# Nanobody variants against 2-iminobutanoate/2-iminopropanoate deaminase

Target, 2-iminobutanoate/2-iminopropanoate deaminase: MEITRLHVGKRLSEVAIHNNTIYLAGQIAEDTTQGIVGQTREVLGHVDRLLMEAGSDKTCILSCQIYIADMKDFDGMNEVWDDWVASGHTPPRATVEAKLANPACLVEIVIIAAER

Starting nanobody (numbered sequentially, not by an antibody scheme): QVQLQESGGGLVQAGGSLRLSCAASGSTSGLTYVGWYRQAPGKQRELLASIIGPDRIKYADSVKDRFTISRDNAKNTVYLQINSLKPEDTAVYYCNSSKGREYRKYQEYWGQGTQVTVSS

The two are predicted to dock like this:
């Protein structure tokens, strides 16, 4: 099986697809002047769009790793997540505190999904 | 940046066929996804078919026996062949693409649409 890549840049690709499995690059917000609620909404919107382009959706997520810059934002991130996540298809998820590559980013989400 | 232009719509009798075109112009390097959508009045836009990367193709179950998506890279054009048309296929048909963070930010591109009207 060949690897299909979407949005291929010099440093990274947003999507790689292999053996019916979709790997997203870590997703971050574009408008980092927002607080955790706004940034999480953008991040999950990117996830929705990229999964759709790859022929899937959030009901097919196999793994979700969340990095938060400061755990004080855990509840705010979850407020957005709980409204977004597919009822009956909640993915395995881990959330940890980490210093992110851009200090203005409050959250980064890494997704692996199955094809639909 | 990127402009998408649909064409090939029109009035057709039930059972007929049309070939829709989505011509891309501008900074088209790096476009790896193209999707065809349609929207009937009062309904949500629905995804019909997509080309994902160089050769992956997906269809919605509702159309997969009647519609065929293809690409002509030399013309930067994606086609949707729509066969055995029914009155319920009447809608505006749109193509869509995007660029991701490789071009600094996400951008979605939509054409202005082409009307398909199927008479009974």
């Amino acid at each position: 099986m060949e690897i299909t890549r979407l949005h291929v840049g010099k440093r990274l690709s947003e999507v790689a697809i292999h053996n019916n499995t979709i790997y997203l690059a870590g997703q971050i917000a574009e408008d980092t002047t927002q607080g955790i609620v706004g940034q999480t909404r953008e991040v999950l919107g990117h996830v929705d769009r990229l999964l759709m382009e790859a022929g899937s959706d959030k009901t097919c997520i196999l793994s979700c790793q969340i990095y938060i810059a400061d755990m004080k934002d855990f509840d705010g991130m979850n407020e957005v997540w709980d409204d977004w996540v597919a009822s009956g298809h909640t993915p395995p998820r881990a959330t940890v505190e980490a210093k992110l590559a851009n200090p203005a980013c409050l959250v980064e989400i890494v997704i692996i999904a199955a094809e639909r | 940046q990127v402009q998408l232009q649909e064409s090939g719509g029109g009035l057709v009798q039930a059972g007929g066929s049309l070939r829709l075109s989505c011509a891309a112009s501008g900074s088209t390097s790096g476009l790896t996804y193209v999707g065809w959508y349609r929207q009937a009045p009062g309904k949500q836009r629905e995804l019909l078919a997509s080309i994902i990367g160089p050769d992956r193709i997906k269809y919605a179950d509702s159309v997969k026996d009647r519609f065929t998506i293809s690409r002509d890279n030399a013309k930067n054009t994606v086609y949707l062949q729509i066969n055995s048309l029914k009155p319920e296929d009447t809608a505006v048909y749109y193509c869509n693409s995007s660029k991701g963070r490789e071009y600094r930010k996400y951008q979605e591109y939509w054409g202005q649409g082409t009307q398909v009207t199927v008479s009974s």

All structures and binding effects here are computed predictions that only experiments could confirm.

## 1. Y33F

Tyr33, in the binder's CDR1, rests against the target's helical Met52 and Glu53. With phenylalanine there, predicted binding is essentially unchanged, and the starting design remains the baseline.

Phe33 keeps the same packing, which suggests that the hydroxyl adds little. Elsewhere, binder Tyr106 trades target Glu14 and Gln27 for Arg49.

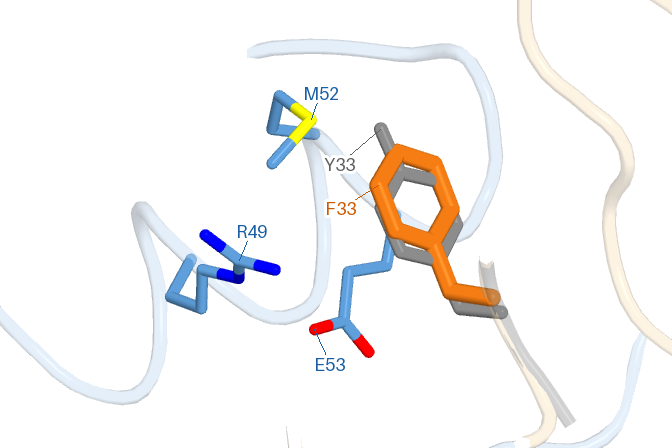
Y33F beside target Arg49, Met52 and Glu53, with the old side chain in gray, the new one in orange and target residues in blue. Here and below, any dashes link polar atoms that lie close in one sampled model; the discussion ignores those that don't recur across predictions.

## 2. R104G

Arg104, in the binder's CDR3, has no consistent contact with the target. Replacing it leaves predicted binding about the same, so the baseline stands.

Gly104 makes no lasting contact either. Binder Glu102 is no longer close to the like-charged target Glu14, but this brings no clear benefit.

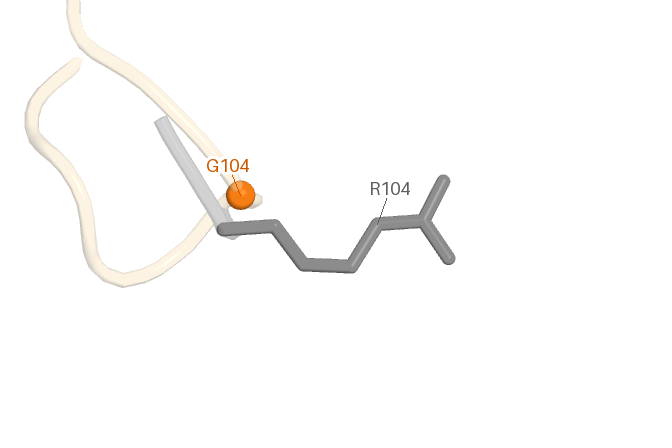
R104G, with no target residue near enough to be drawn.

## 3. K99I

The binder's CDR3 residue Lys99 only grazes target His7. Predicted binding is greatly reduced, and the substitution is dropped.

The variant cannot be placed reliably on the target. So slight a contact does not explain the loss, though β-branched isoleucine may disturb the shape of the loop.

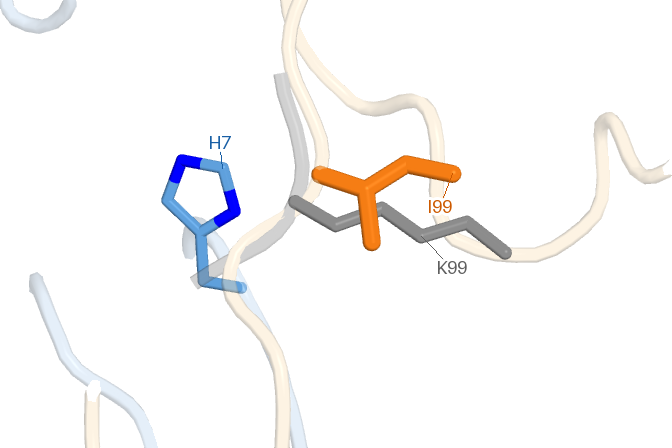
K99I beside target His7.

## 4. E108L

Glu108, late in the binder's CDR3, lies against the target's helical Arg49 and forms a salt bridge with it. Leucine reduces predicted binding and is not kept.

Leu108 hardly reaches Arg49. Binder Asn96 also loses its hydrogen bond to that arginine, and binder Glu102 leaves target His7. New contacts from binder Tyr106 to target Arg49 and Glu53 apparently cannot replace the charge pair.

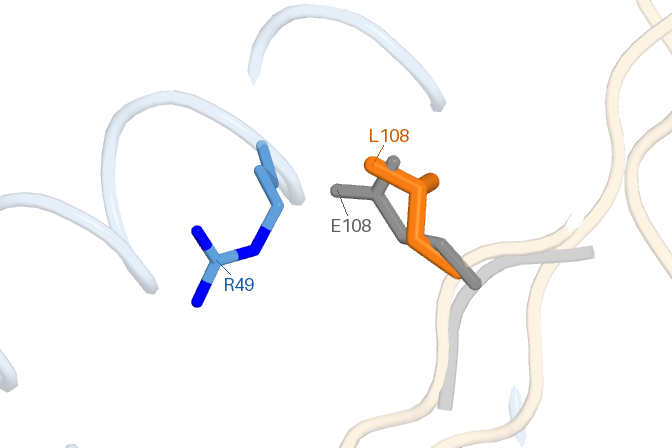
E108L beside target Arg49.

## 5. E102S

Binder Glu102, in CDR3, hydrogen-bonds to target His7 and lies along the His7–Gly9 loop, close to the like-charged Glu14. The result is a large reduction in predicted binding, and the baseline stays.

Ser102 merely brushes target Leu12 and Glu14, while binder Arg101 and Tyr106 lose their packing on Glu14. Serine is probably too short to hold the target loop, which outweighs any relief from charge repulsion.

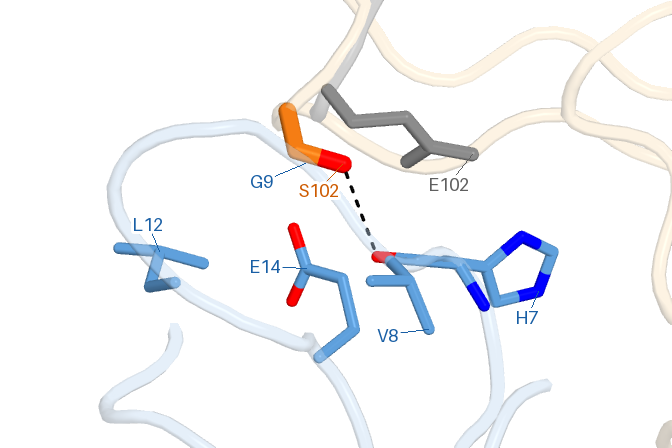
E102S with target His7, Val8, Gly9, Leu12 and Glu14.

## 6. K58G + G100T

In the binder, CDR2 Lys58 forms a salt bridge with target Glu115, and the backbone of CDR3 Gly100 hydrogen-bonds to target His7. Predicted binding is sharply reduced, so neither substitution is retained.

No dependable binding arrangement emerges. The lost charge pair or a branched side chain in a confined stretch of CDR3 could be responsible, and the variant cannot separate them.

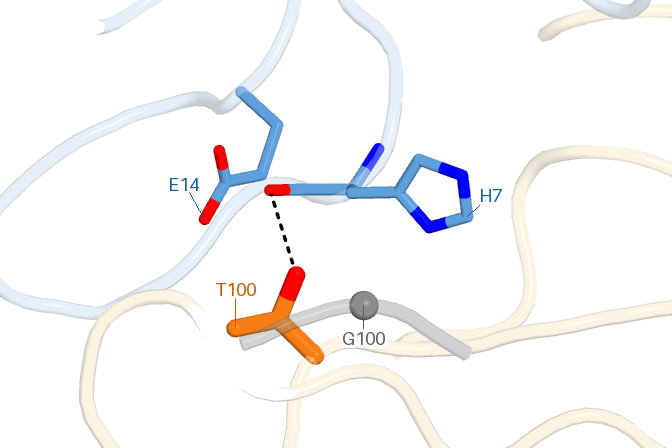
G100T beside target His7 and Glu14.

## 7. T32S + G100Y

The binder's CDR1 Thr32 sits on target Leu6 and hydrogen-bonds to the backbone of His7, the residue that binder Gly100 also engages. Together the substitutions improve predicted binding, and this variant becomes the baseline.

Ser32 keeps threonine's contacts and adds packing on His7. Tyr100 lies against target His7 and Glu14 and hydrogen-bonds to the latter. CDR3 rearranges around it: binder Arg101 gives up Glu14, and binder Arg104 moves onto the target. A ring filling space that glycine left empty is a plausible reason for the gain, although neither substitution is tested alone.

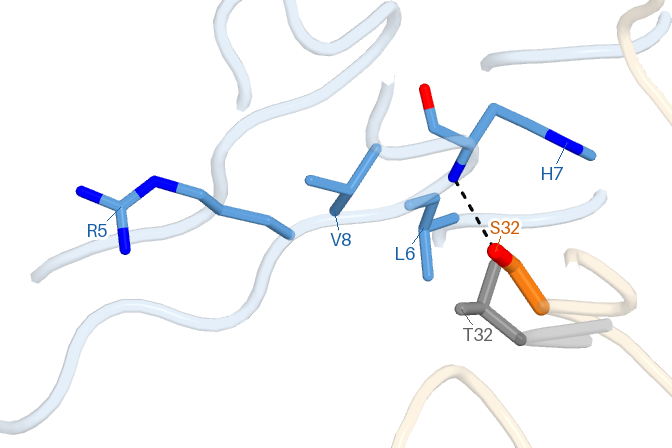
T32S with target Arg5, Leu6, His7 and Val8.

## 8. R104G

In the new baseline, binder Arg104 forms a salt bridge with target Glu14, hydrogen-bonds to the backbone of Gly26 and rests on Ile28. Predicted binding is improved by the change to glycine, which is carried forward.

Gly104 only skims target Ile28–Glu30 and His46, but binder Tyr100 now packs against the target's helical His46 and Arg49. Removing the long side chain may let the tyrosine settle against the helix. That would fit the neutral result in variant 2, where position 100 is still glycine.

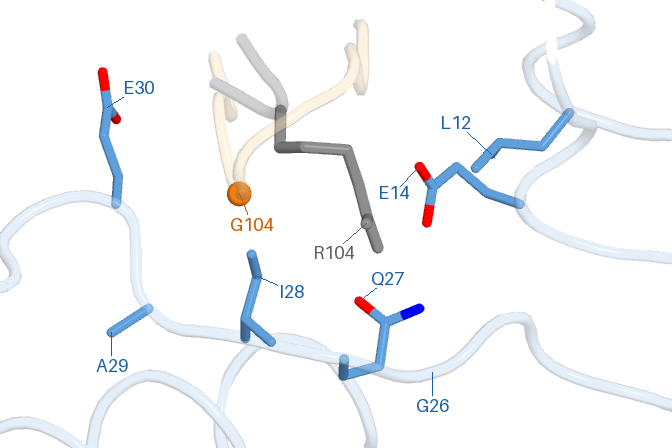
R104G with target Leu12, Glu14, Gly26, Gln27, Ile28, Ala29 and Glu30.

## 9. I57T + Y103G

The binder's CDR2 Ile57 has no regular target contact, and its CDR3 Tyr103 lightly touches the target's Ile28–Glu30 loop. This pair improves predicted binding and joins the baseline.

Thr57 stays clear of the target, and Gly103 is as marginal as the tyrosine. The new feature is a salt bridge between binder Glu102 and target Arg11. A more flexible CDR3 may allow that pairing, but a contribution from Thr57 cannot be excluded.

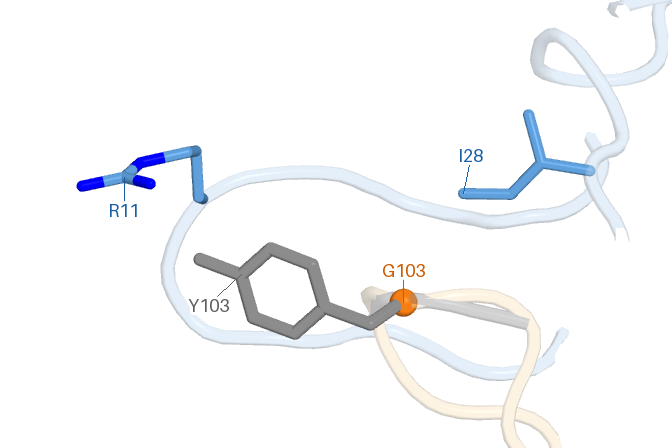
Y103G with target Arg11 and Ile28.

## 10. R56S + Y106G

Binder Arg56, in CDR2, lies across the target's strand residues Thr4 and Ile17, hydrogen-bonding to Thr4 and forming a salt bridge with Glu115. Binder Tyr106, in CDR3, covers target His46 and Arg49. Predicted binding is heavily reduced, and both substitutions are discarded.

The position of the binder becomes uncertain. Trimming large side chains at separate patches probably removes too much support, though the share of each is unknown.

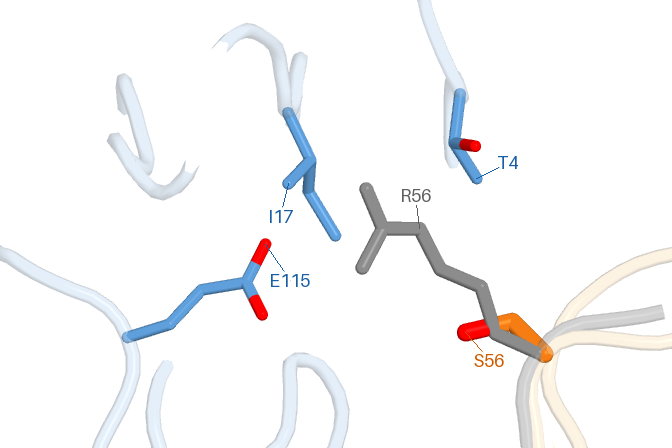
R56S, with the variant laid onto the earlier design's pose, beside target Thr4, Ile17 and Glu115.

## 11. S97L

Ser97, near the base of the binder's CDR3, makes only glancing contact with target Arg49. Leucine leaves predicted binding much reduced, so serine stays.

Leu97 touches Arg49 just as lightly, and the contacts offer no explanation. The larger side chain may crowd the binder's own loop.

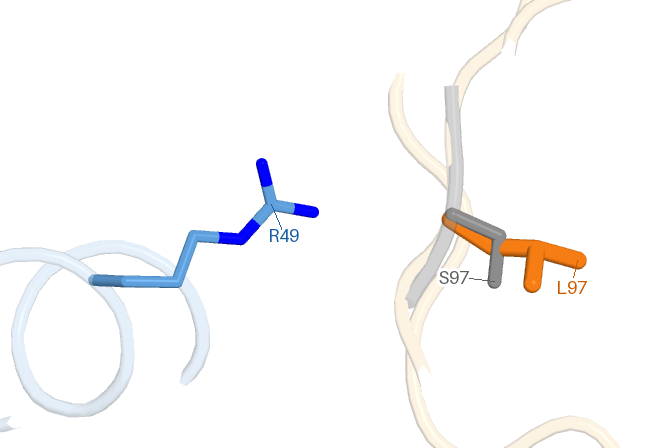
S97L beside target Arg49.

## 12. S32P + G104R

Binder Ser32 packs against target Leu6 and His7 and hydrogen-bonds to the His7 backbone. The backbone of binder Gly104 hydrogen-bonds to target His46 in the current baseline. A steep reduction in predicted binding follows, and the pair is set aside.

Pro32 keeps the packing but has no donor for the hydrogen bond. Arg104 returns to target Glu14 and Gly26, while binder Tyr100 loses target Arg49 and binder Glu102 loses target Arg11. This partly reverses variant 8, consistent with arginine hindering the tyrosine, but proline may also contribute.

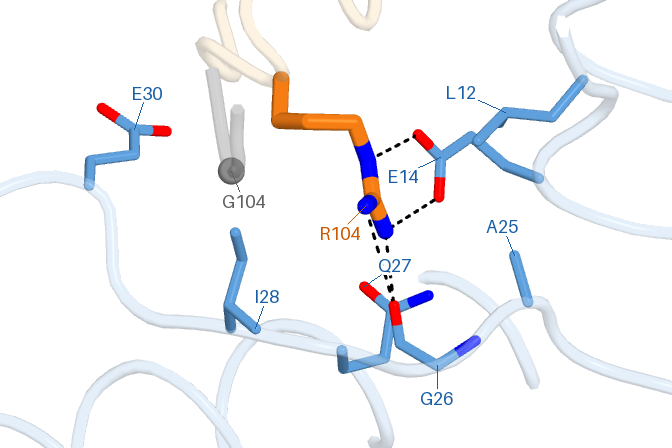
G104R with target Leu12, Glu14, Ala25, Gly26, Gln27, Ile28 and Glu30.

## 13. I52K + G104Y

Ile52, in the binder's CDR2, nestles against target Leu6, Glu53 and Ala54, while binder Gly104 makes its backbone bond to target His46. Predicted binding is strongly reduced, and the baseline is kept.

The complex has no well-defined arrangement. Lysine would bring a charge into a largely nonpolar contact, and tyrosine would add bulk where glycine fits. Either could account for the result.

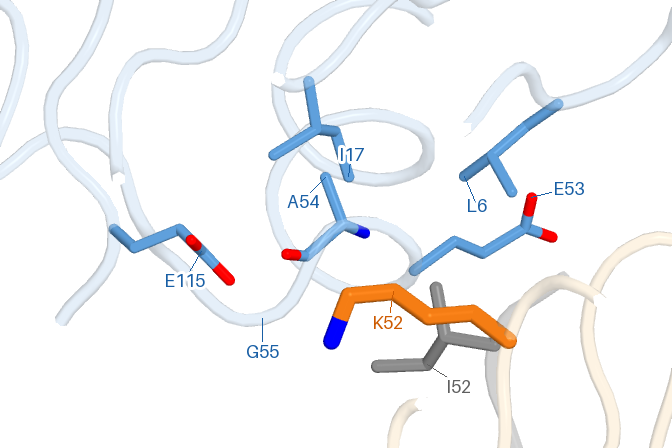
I52K with target Leu6, Ile17, Glu53, Ala54, Gly55 and Glu115.

## 14. R56V

This variant changes only binder Arg56, which contacts target Thr4, Ile17 and Glu115. Predicted binding is reduced, so arginine is retained.

Val56 scarcely reaches Thr4 and loses the other partners, and binder Ile52 slips off target Glu53. The site appears to need both length and positive charge, which valine lacks, as does the serine in variant 10.

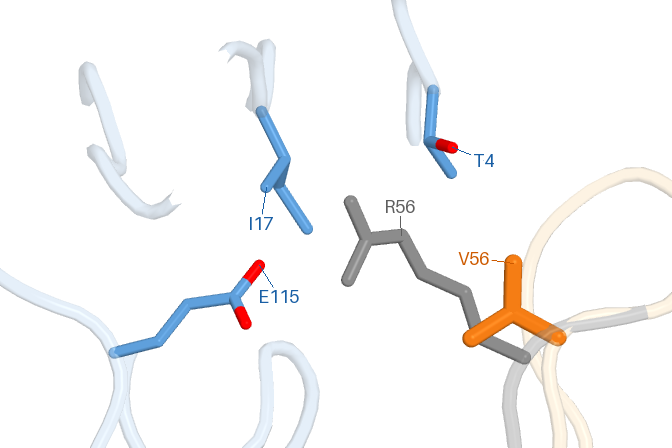
R56V with target Thr4, Ile17 and Glu115.

## 15. N96D

Asn96, at the base of the binder's CDR3, hydrogen-bonds to target Arg49. Aspartate reduces predicted binding and is not adopted.

Asp96 does form a salt bridge with Arg49, but binder Ile52 moves from target Glu53 and Ala54 toward Thr4. Since binder Glu108 already pairs with Arg49 in the baseline, another acid may add little while disturbing the packing along the helix.

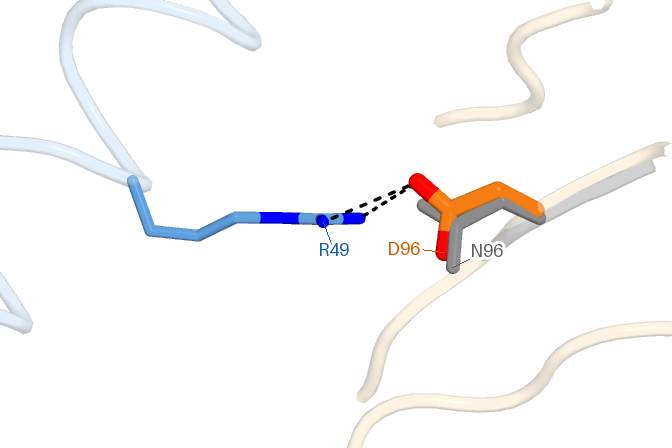
N96D beside target Arg49.

## 16. Y100E

In the current baseline, binder Tyr100 packs among target His7, Glu14, His46, Arg49 and Leu50, with a backbone hydrogen bond to His7. With glutamate, predicted binding is reduced by a wide margin, and tyrosine stays.

The binder shifts on the target. Glu100 hydrogen-bonds to the backbone of target Gly9 but sits near the like-charged Glu14, and binder Ser32, Ile52 and Glu102 all lose contacts. Lost ring packing and charge repulsion probably act together.

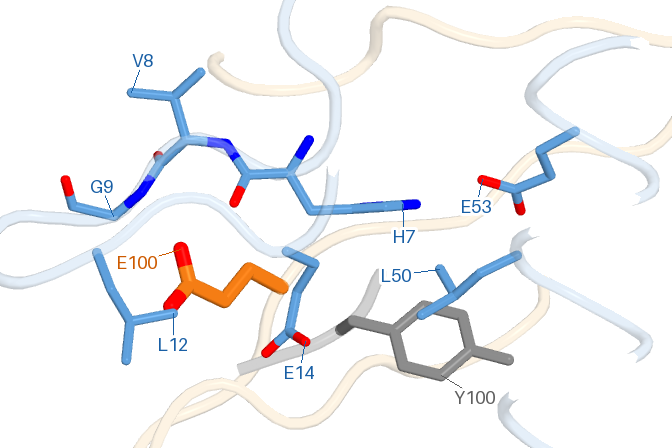
Y100E with target His7, Val8, Gly9, Leu12, Glu14, Leu50 and Glu53.

## 17. Y100G + G103Y

These substitutions restore the binder's starting residues at Tyr100, which sits between target His7 and the helix, and at Gly103, which brushes target Ile28–Glu30. Predicted binding is greatly reduced, and the baseline stands.

Gly100 keeps only the backbone bond to His7, and Tyr103 finds no stable partner. Binder Arg101 returns to target Glu14, but the bonds from binder Glu102 to target Arg11 and from binder Gly104 to target His46 disappear. A ring at 103 does not seem to replace one at 100, although the two effects are not separated.

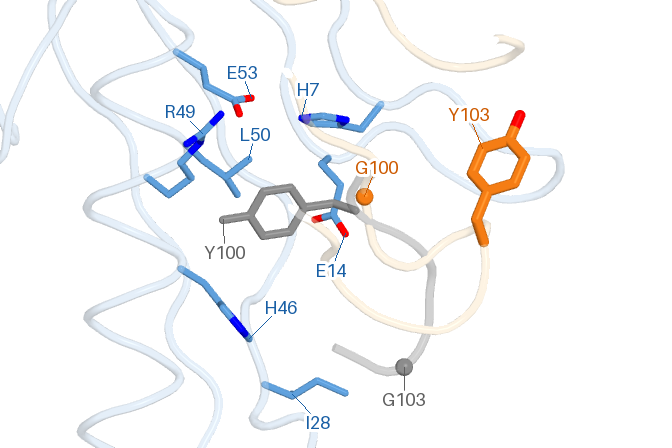
Y100G + G103Y with target His7, Glu14, Ile28, His46, Arg49, Leu50 and Glu53.

## The final design

The best design is variant 9, which carries T32S + I57T + G100Y + Y103G + R104G. Its predicted binding is greatly improved over the start, and its interface is modelled with confidence.

Final nanobody: QVQLQESGGGLVQAGGSLRLSCAASGSTSGLSYVGWYRQAPGKQRELLASIIGPDRTKYADSVKDRFTISRDNAKNTVYLQINSLKPEDTAVYYCNSSKYREGGKYQEYWGQGTQVTVSS

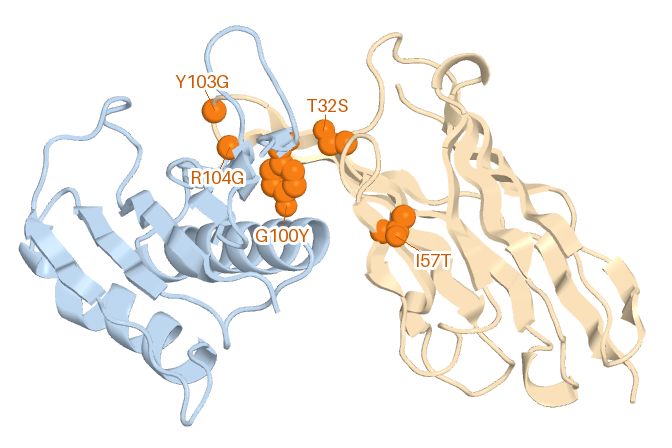
The final complex, with the target in pale blue, the binder in pale orange and the side chains that differ from the start as orange spheres.

## What this target wants from a binder

The predictions favor an aromatic residue at binder position 100, reaching from target His7 and Glu14 to the helix at His46, Arg49 and Leu50. It does best with glycine at 104, and the preferred design also has glycine at 103.

Along the helix, the favored binder has rings at 33 and 106, nonpolar Ile52 against target Leu6, Glu53 and Ala54, and hydrogen bonds from Asn96 to target Arg49 and from Ser98 to target Glu53. A small hydroxyl side chain at 32 suits the backbone of target His7. The charge pairs worth keeping are binder Arg56 with target Glu115, binder Glu102 with target Arg11, and binder Glu108 with target Arg49.

The predictions disfavor shortening binder residues 56 or 102, removing the charge at 108, placing an acid at 96 or 100, and putting bulk at 104 beside Tyr100. Leucine at 97 and isoleucine at 99 also fare badly, so a CDR3 residue with little target contact is not necessarily free to change.